User: The target is a Gfo/Idh/MocA-like oxidoreductase C-terminal domain-containing protein from bacteria.
Target sequence: MAEGKPIISSSGMRFAKEFAPYHGATHEFGALRTVFATMAKKWETYGIHALESIYPIVGPGFVSVRNTGTYERNVVHLKHSRGIDVVITTTADQIGGSGFITLAGTEGGVTLRSQDTYTAFKAQLESYVGFLRTGTPPVPFAQTRELMQLVIAGIESREAGGAEILLSSFGA
Starting minibinder, the first reference: MTVKEQAKKVAKENVELMKAIYGYTEEQLQELIALANEIVDLLSDEDAAIFLAELREDGEILQRMYDIQNN

Backbone model:
Amino acid sequence: MAEGKPIISSSGMRFAKEFAPYHGATHEFGALRTVFATMAKKWETYGIHALESIYPIVGPGFVSVRNTGTYERNVVHLKHSRGIDVVITTTADQIGGSGFITLAGTEGGVTLRSQDTYTAFKAQLESYVGFLRTGTPPVPFAQTRELMQLVIAGIESREAGGAEILLSSFGA
Amino acid sequence: MTVKEQAKKVAKENVELMKAIYGYTEEQLQELIALANEIVDLLSDEDAAIFLAELREDGEILQRMYDIQNN
Repeated sequence: MAEGKPIISSSGMRFAKEFAPYHGATHEFGALRTVFATMAKKWETYGIHALESIYPIVGPGFVSVRNTGTYERNVVHLKHSRGIDVVITTTADQIGGSGFITLAGTEGGVTLRSQDTYTAFKAQLESYVGFLRTGTPPVPFAQTRELMQLVIAGIESREAGGAEILLSSFGA
Repeated sequence: MTVKEQAKKVAKENVELMKAIYGYTEEQLQELIALANEIVDLLSDEDAAIFLAELREDGEILQRMYDIQNN
């Protein structure tokens, strides 16, 4: 994929309206502790969609990644500086469950699913049109860079037998 | 067919599959097609080729979803 260009997906996970109430630093569950998400296909190509579904919720500040899965069945544990454990799976032949996320904290939790795929996809396409017309990226570049680093770290961890990869290893 | 003509064709096919899978209305379908066409028109030929490759990858999963639903 071209660097810095938005990816068109069937679900538009960043734009799922069901997830929007949980965006930002607001923590309706006390301190957020656990996030689960799952996605079809492979980490290399579709892991970013799972990441984009939860990234507006947890925000920047990931610390490390471990992928104890395989090329076709990734099991990715991402640690966040806020003390959040994020677990994402991607499975090559999985059709069900894409856009399914769970948020759990010290004072409550919720399971959400992207259901209104039309609204999410329309918003994704509109965001891309806006970027193409103005040259203004829809998210700060530092966040896009961190997301790309997470994807790369998940690949490196898997290829290193599930070793923990620190994001600080990519430098500044 | 040019790369941009191919990208528009595949994008339309993908959205038609999404309509069949998710139950979009005809109005919703036409809105998504129009947005996809606008994107293709705004891209360079080089970027349209990248976009076309992404559309084809997405189309494979959409086709599988459709086939499972209609099996």
Structures and outcomes alike are computed, read from a structure prediction model's confidence in the interface, and nothing here is measured. The first mutant has four mutations: proline in place of Leu35 in helix 2, and, in helix 3, valine in place of Phe51, methionine in place of Glu57 and valine in place of Ile68. How does it fare?

Model: It is a far poorer predicted binder, so the reference stays. There, Leu35 lies against the target's Leu125 and Glu126, Phe51 against Ile8 and Tyr128, and Ile68 against Ile95, while Glu57 pairs with Lys41. The model finds no reliable placement for the mutant. Proline disrupts helices, so it is a likely contributor, but the four mutations are not separated.

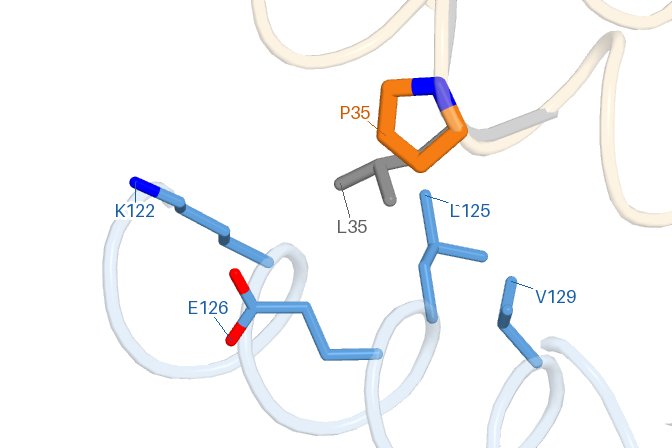
Proline in place of Leu35, laid onto the earlier design's pose, with the old side chain gray, the new one orange and the target's Lys122, Leu125, Glu126 and Val129 blue. Each close-up shows one of several predicted models, with close polar atoms joined by dashes; the text follows the consensus of the predictions, so the two can differ.

User: Next, two mutations in helix 3 of the same reference: phenylalanine in place of Glu54 and alanine in place of Glu57.

Model: Predicted binding is essentially unchanged, and the reference is kept. Glu54 has only marginal contact with the target's Pro6, Ile7 and Ile8, and Phe54 finds no lasting partner. Glu57 has a salt bridge and a backbone hydrogen bond to Lys41, plus contact with Thr45; Ala57 keeps none of these. Alanine has no charge to offer Lys41, yet the prediction hardly registers the loss. Binder Asp58 gains contact with Ser9, which may compensate in part.

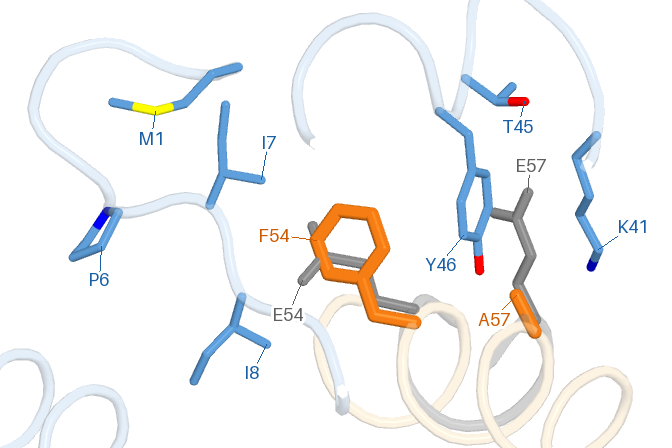
Alanine in place of Glu57 and phenylalanine in place of Glu54, near the target's Pro6, Ile7, Ile8, Lys41, Thr45 and Tyr46.

User: What about glutamate in place of Ala20 in helix 1, with tyrosine in place of Phe51, glutamate in place of Asp58 and lysine in place of Arg64, all three in helix 3?

Model: This mutant is expected to bind about as strongly as the reference, which again stays. Position 20 touches nothing before or after. Tyr51 keeps the target's Ile8 but loses Tyr128. Glu58, one carbon longer than Asp58, swaps a hydrogen bond to Tyr46 for contacts with Ser9, Ser10 and Tyr46, including hydrogen bonds to Ser10. Lys64 still rests on Ile95 but loses the hydrogen bond to the backbone of Asp93. The gains and losses may roughly cancel.

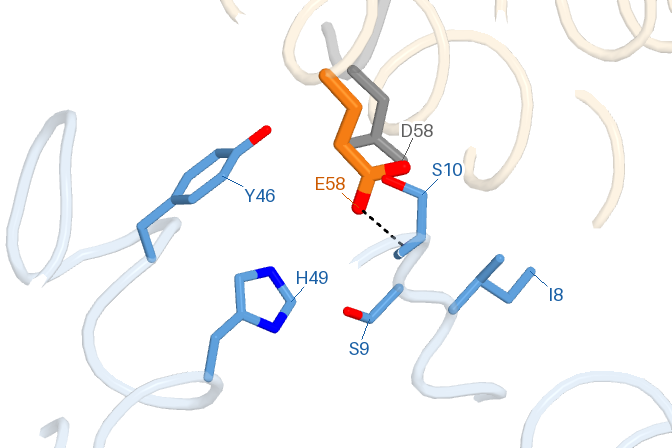
Glutamate in place of Asp58, beside the target's Ser9, Ser10 and Tyr46.

User: Now tyrosine in place of Leu32 in helix 2 and lysine in place of Ile68 in helix 3.

Model: Affinity is expected to be greatly reduced, and the reference does not change. Leu32 nestles among the target's Tyr118, Phe121 and Lys122, and Ile68 meets Ile95. With both replaced, the model no longer places the binder with confidence. Tyrosine is bulkier than leucine and may not fit the same space, while lysine puts a charge where a greasy side chain was; the pair doesn't show which matters more.

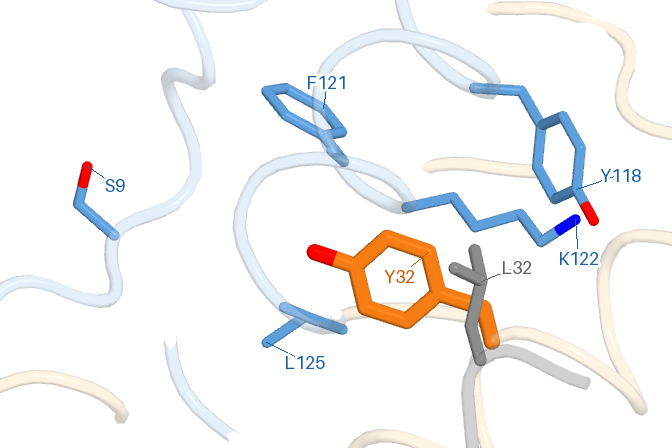
Tyrosine in place of Leu32, with the target's Tyr118, Phe121, Lys122 and Leu125.

User: Then histidine in place of Tyr22 in helix 1, with valine in place of Glu54 and leucine in place of Glu60 in helix 3.

Model: There is no real change in predicted binding, so the reference carries on. His22 keeps Tyr22's contact with the target's Thr117. Val54 gains contact with Lys5, whereas Leu60 gives up a slight touch on Lys41. These contacts were modest to begin with, which may be why so little changes.

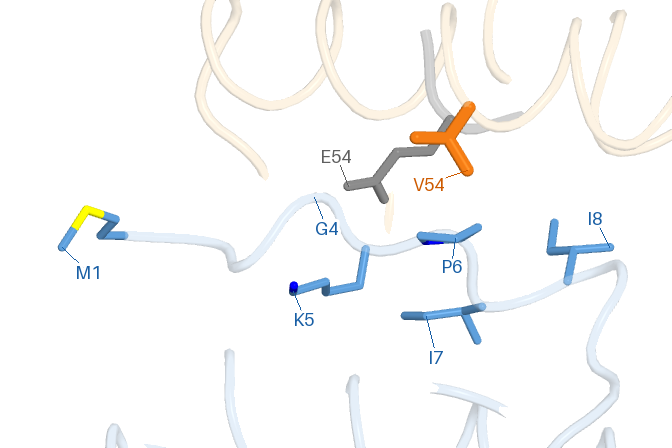
Valine in place of Glu54, near the target's Lys5, Pro6, Ile7 and Ile8.

User: The next mutant has lysine in place of Glu27 in helix 2 and tyrosine in place of Phe51 in helix 3.

Model: It is a better predicted binder and becomes the new reference, carrying Lys27 and Tyr51. Lys27, like Glu27, touches nothing on the target. Tyr51 holds on to Tyr128 but lets go of Ile8, and Arg64 gains contact with Asp93. The contacts at the two mutated positions don't explain the improvement, nor do they show which mutation is behind it.

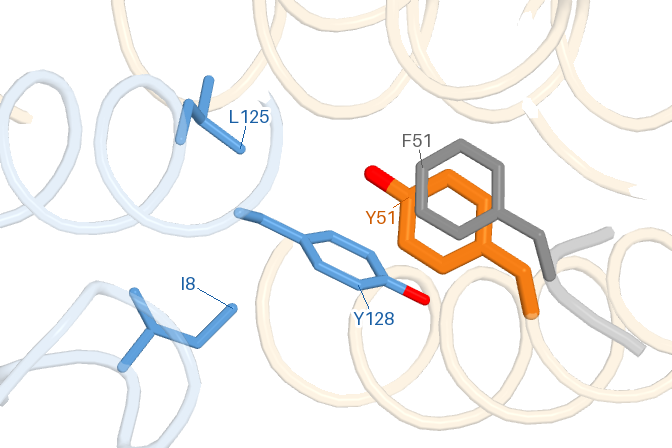
Tyrosine in place of Phe51, with the target's Ile8, Leu125 and Tyr128.

User: From that reference, three mutations in helix 2: threonine in place of Glu31, isoleucine in place of Glu38 and serine in place of Ile39.

Model: The mutant is expected to be a much weaker binder, and the reference holds. Glu31 bonds with the target's Tyr118 and Lys122, and Glu38 forms a salt bridge with Arg133 and touches Val129; their replacements hold no lasting contact. Ile39 sits among Leu125, Tyr128, Val129 and Leu132, of which Ser39 only grazes two. The whole binder shifts. Small, polar serine probably cannot fill a greasy pocket, though the damage is shared among three mutations.

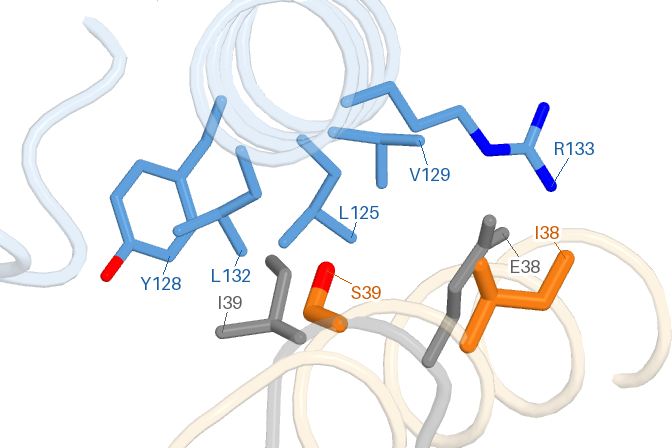
Serine in place of Ile39 and isoleucine in place of Glu38, with the target's Leu125, Tyr128, Val129, Leu132 and Arg133.

User: What if phenylalanine takes the place of Tyr51, lysine that of Arg64 and lysine that of Gln69, all in helix 3?

Model: Predicted binding stays about level, and the reference is retained. Phe51 loses the contact with the target's Tyr128. Lys64 keeps Ile95 but not Asp93, including the hydrogen bond to its backbone, and position 69 is idle either way. Lysine preserves arginine's positive charge, which may soften the swap.

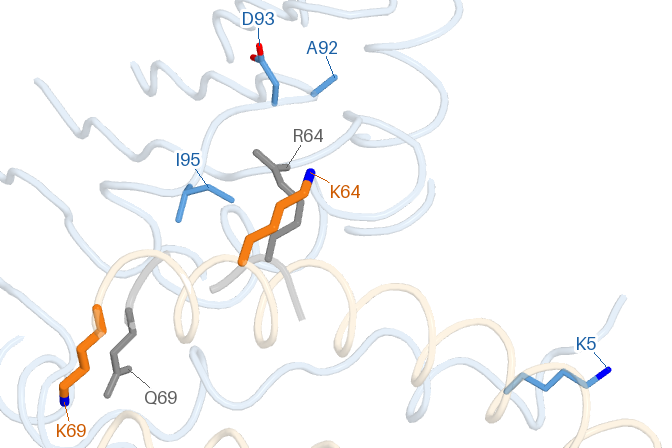
Lysine in place of Arg64 and of Gln69, near the target's Ala92, Asp93 and Ile95.

User: Next, arginine in place of Tyr24 in the loop before helix 2, and, in helix 2, leucine in place of Glu31, asparagine in place of Ala36 and aspartate in place of Glu38.

Model: This is a far poorer predicted binder, leaving the reference in place. Tyr24 hydrogen-bonds to the target's Thr117 and the backbone of Tyr118 and lies against Tyr118; Glu31 pairs with Lys122, and Glu38 with Arg133. The mutant has no dependable pose. Leucine cannot replace Glu31's charge, a plausible part of the loss, but four mutations arrive together.

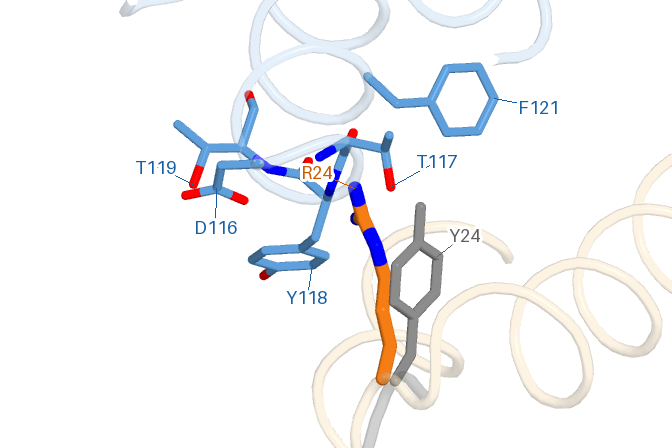
Arginine in place of Tyr24, laid onto the earlier design's pose, with the target's Thr117, Tyr118 and Phe121.

User: And leucine in place of Tyr24, leucine in place of Gln28 and glycine in place of Ala36?

Model: Predicted binding is again sharply reduced, and the reference survives. Tyr24 and Gln28 both lie against the target's Tyr118, and Ala36 just reaches Leu125; the model settles on no clear arrangement for the mutant. Leucine lacks the hydroxyl and aromatic ring of tyrosine, and glycine tends to loosen helices, so either could contribute.

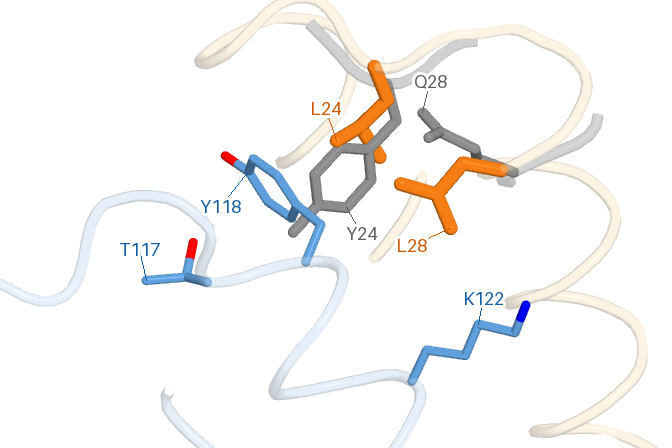
Leucine in place of Tyr24 and of Gln28, with the target's Thr117, Tyr118 and Lys122.

User: Now isoleucine in place of Glu38 in helix 2, with arginine in place of Glu54 and phenylalanine in place of Ile61 in helix 3.

Model: The trio is expected to enhance affinity, and all three mutations enter the new reference. Ile38 gives up the salt bridge with the target's Arg133 but keeps Val129. Arg54 hydrogen-bonds to the backbone of Ile7, Ile8 and Ser10, where Glu54 had no steady partner. Phe61 touches Ala40, Tyr46 and Ile95, while Ile61 met Lys41 and Tyr46. The new contacts in helix 3 may outweigh the lost salt bridge, but the shares are unknown.

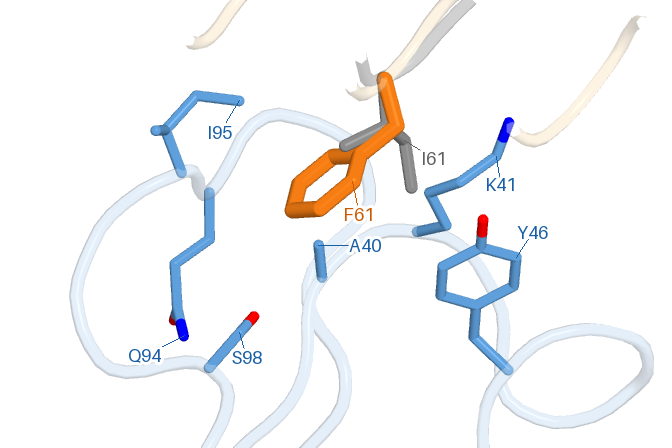
Phenylalanine in place of Ile61, with the target's Ala40, Lys41, Tyr46 and Ile95.

User: On that reference, alanine replaces Leu29 and isoleucine replaces Ala36 in helix 2, while aspartate replaces Glu57 and alanine replaces Ile68 in helix 3.

Model: This mutant is a better predicted binder, and its four mutations are carried forward. Ile36 now reaches the target's Phe121 and Leu125, where Ala36 barely met Leu125. Asp57 keeps the salt bridge and backbone hydrogen bond to Lys41 but drops Thr45. Ala68 loses Ile95, and position 29 touches nothing. The larger greasy side chain at 36 is the one clear gain in contact, so it is a likely contributor, though not an isolated one.

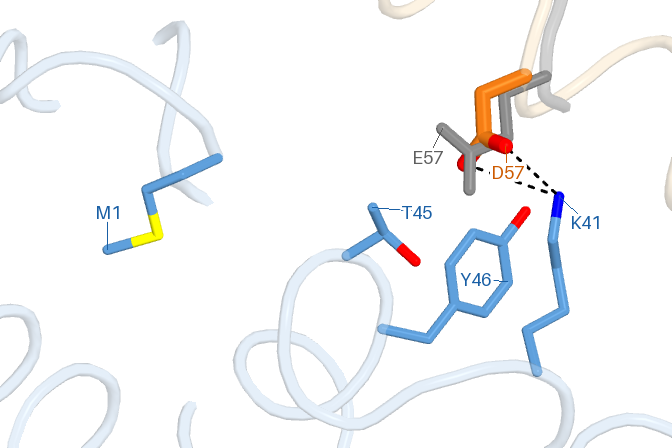
Aspartate in place of Glu57, near the target's Lys41, Thr45 and Tyr46.

User: What do glutamine in place of Tyr22 in helix 1 and tyrosine in place of Phe61 in helix 3 do?

Model: Very little: predicted affinity is about the same, and the reference remains. Gln22 trades contact with the target's Thr117 for a hydrogen bond to it. Tyr61 keeps Ala40, Lys41 and Tyr46 and adds a hydrogen bond to the backbone of Ile95. Both aromatic rings seem to suit position 61, and the extra bond brings no visible benefit.

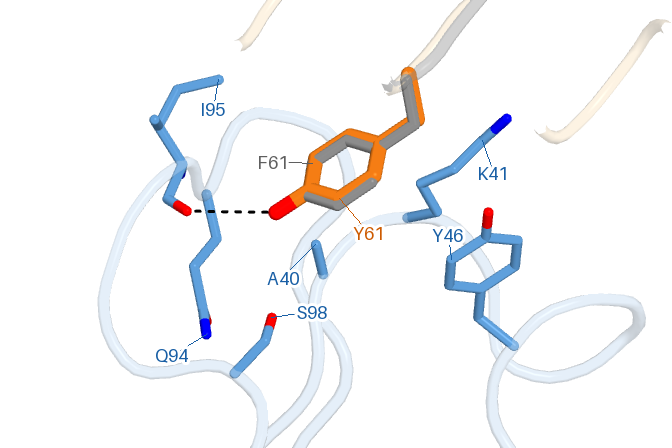
Tyrosine in place of Phe61, with the target's Ala40, Lys41, Tyr46 and Ile95.

User: Try glutamine in place of Glu31 in helix 2, with glutamate in place of Asp58 and lysine in place of Arg64 in helix 3.

Model: It is a poorer predicted binder, so the reference stands. Gln31 still hydrogen-bonds to the target's Tyr118 but, being uncharged, loses the salt bridge with Lys122. Glu58 keeps the hydrogen bond to Tyr46. Lys64 loses the one to the backbone of Ala92 and only skims Ile95, and Glu60 lets go of Lys41. The lost charge pairing may matter, but the mutations are not told apart.

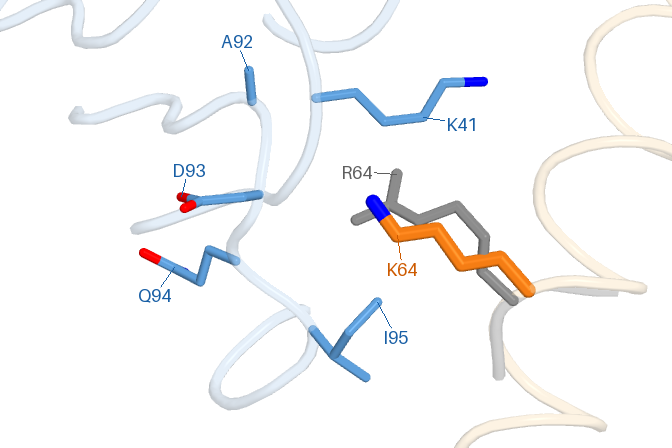
Lysine in place of Arg64, with the target's Ala92, Asp93 and Ile95.

User: And arginine in place of Glu31, leucine in place of Ile38 and isoleucine in place of Leu42, with arginine in place of Glu60 in helix 3?

Model: Predicted binding collapses, and the reference is unchanged. In it, Glu31 and Glu60 form salt bridges with the target's Lys122 and Lys41, Ile38 touches Val129 and Leu42 touches Leu132. The mutant has no trustworthy pose. Arginine at 31 and 60 would set positive charge against those lysines, a likely source of repulsion, though the two greasy swaps could also contribute.

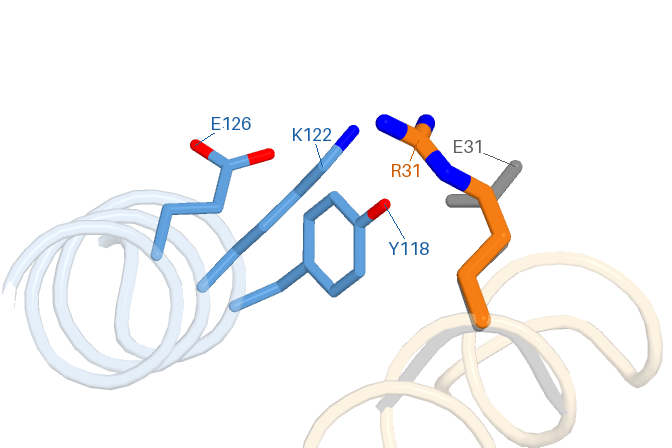
Arginine in place of Glu31, laid onto the earlier design's pose, with the target's Tyr118, Lys122 and Glu126.

User: Which design is the best overall, and what does this target want from a binder?

Model: The best is the reference that gained Ile36, Asp57, Ala29 and Ala68, on top of Lys27, Ile38, Tyr51, Arg54 and Phe61. It is a far better predicted binder than the starting design.
Final sequence: MTVKEQAKKVAKENVELMKAIYGYTEKQAQELIALINIIVDLLSDEDAAIYLARLRDDGEFLQRMYDAQNN

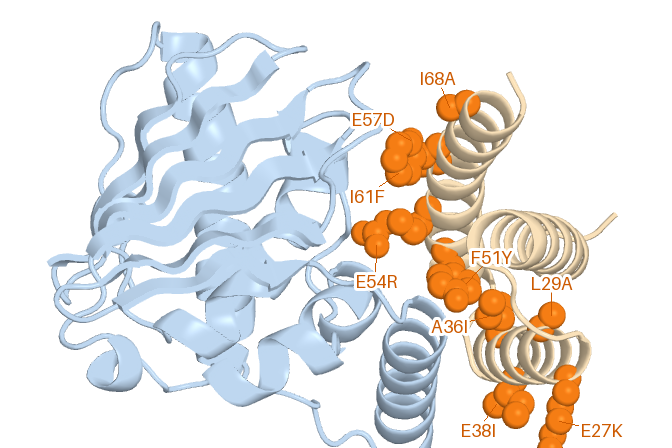
The whole final complex, target pale blue and binder pale orange, with the side chains that differ from the start as orange spheres.

The predictions favor a greasy helix 2, with Leu32, Leu35, Ile36, Ile39 and Leu42 set against the target's Phe121, Leu125, Tyr128 and Leu132. Ile38 also appears in the best design, although isoleucine there fails alongside the changes at 31 and 39. Beside this surface, the predictions favor a negative side chain at 31, facing Lys122, and tyrosine at 24, against Tyr118. Every mutant that alters either position is predicted to be poorer, but always with other mutations present.

Helix 3 looks more forgiving. An aromatic side chain suits 61, and arginine at 54 can reach the target's backbone around Ile8. Acids at 57 and 60 complement Lys41, yet losing either one can leave the prediction unchanged. Lysine at 64 is tolerated in two mutants and accompanies a loss in a third, so arginine is the safer choice. Position 22 accepts histidine or glutamine.

What the predictions advise against is proline within helix 2, polar replacements in its greasy face, and positive charge facing Lys122 or Lys41. Each of these warnings comes from combined mutations, so they are best treated as strong suspicions.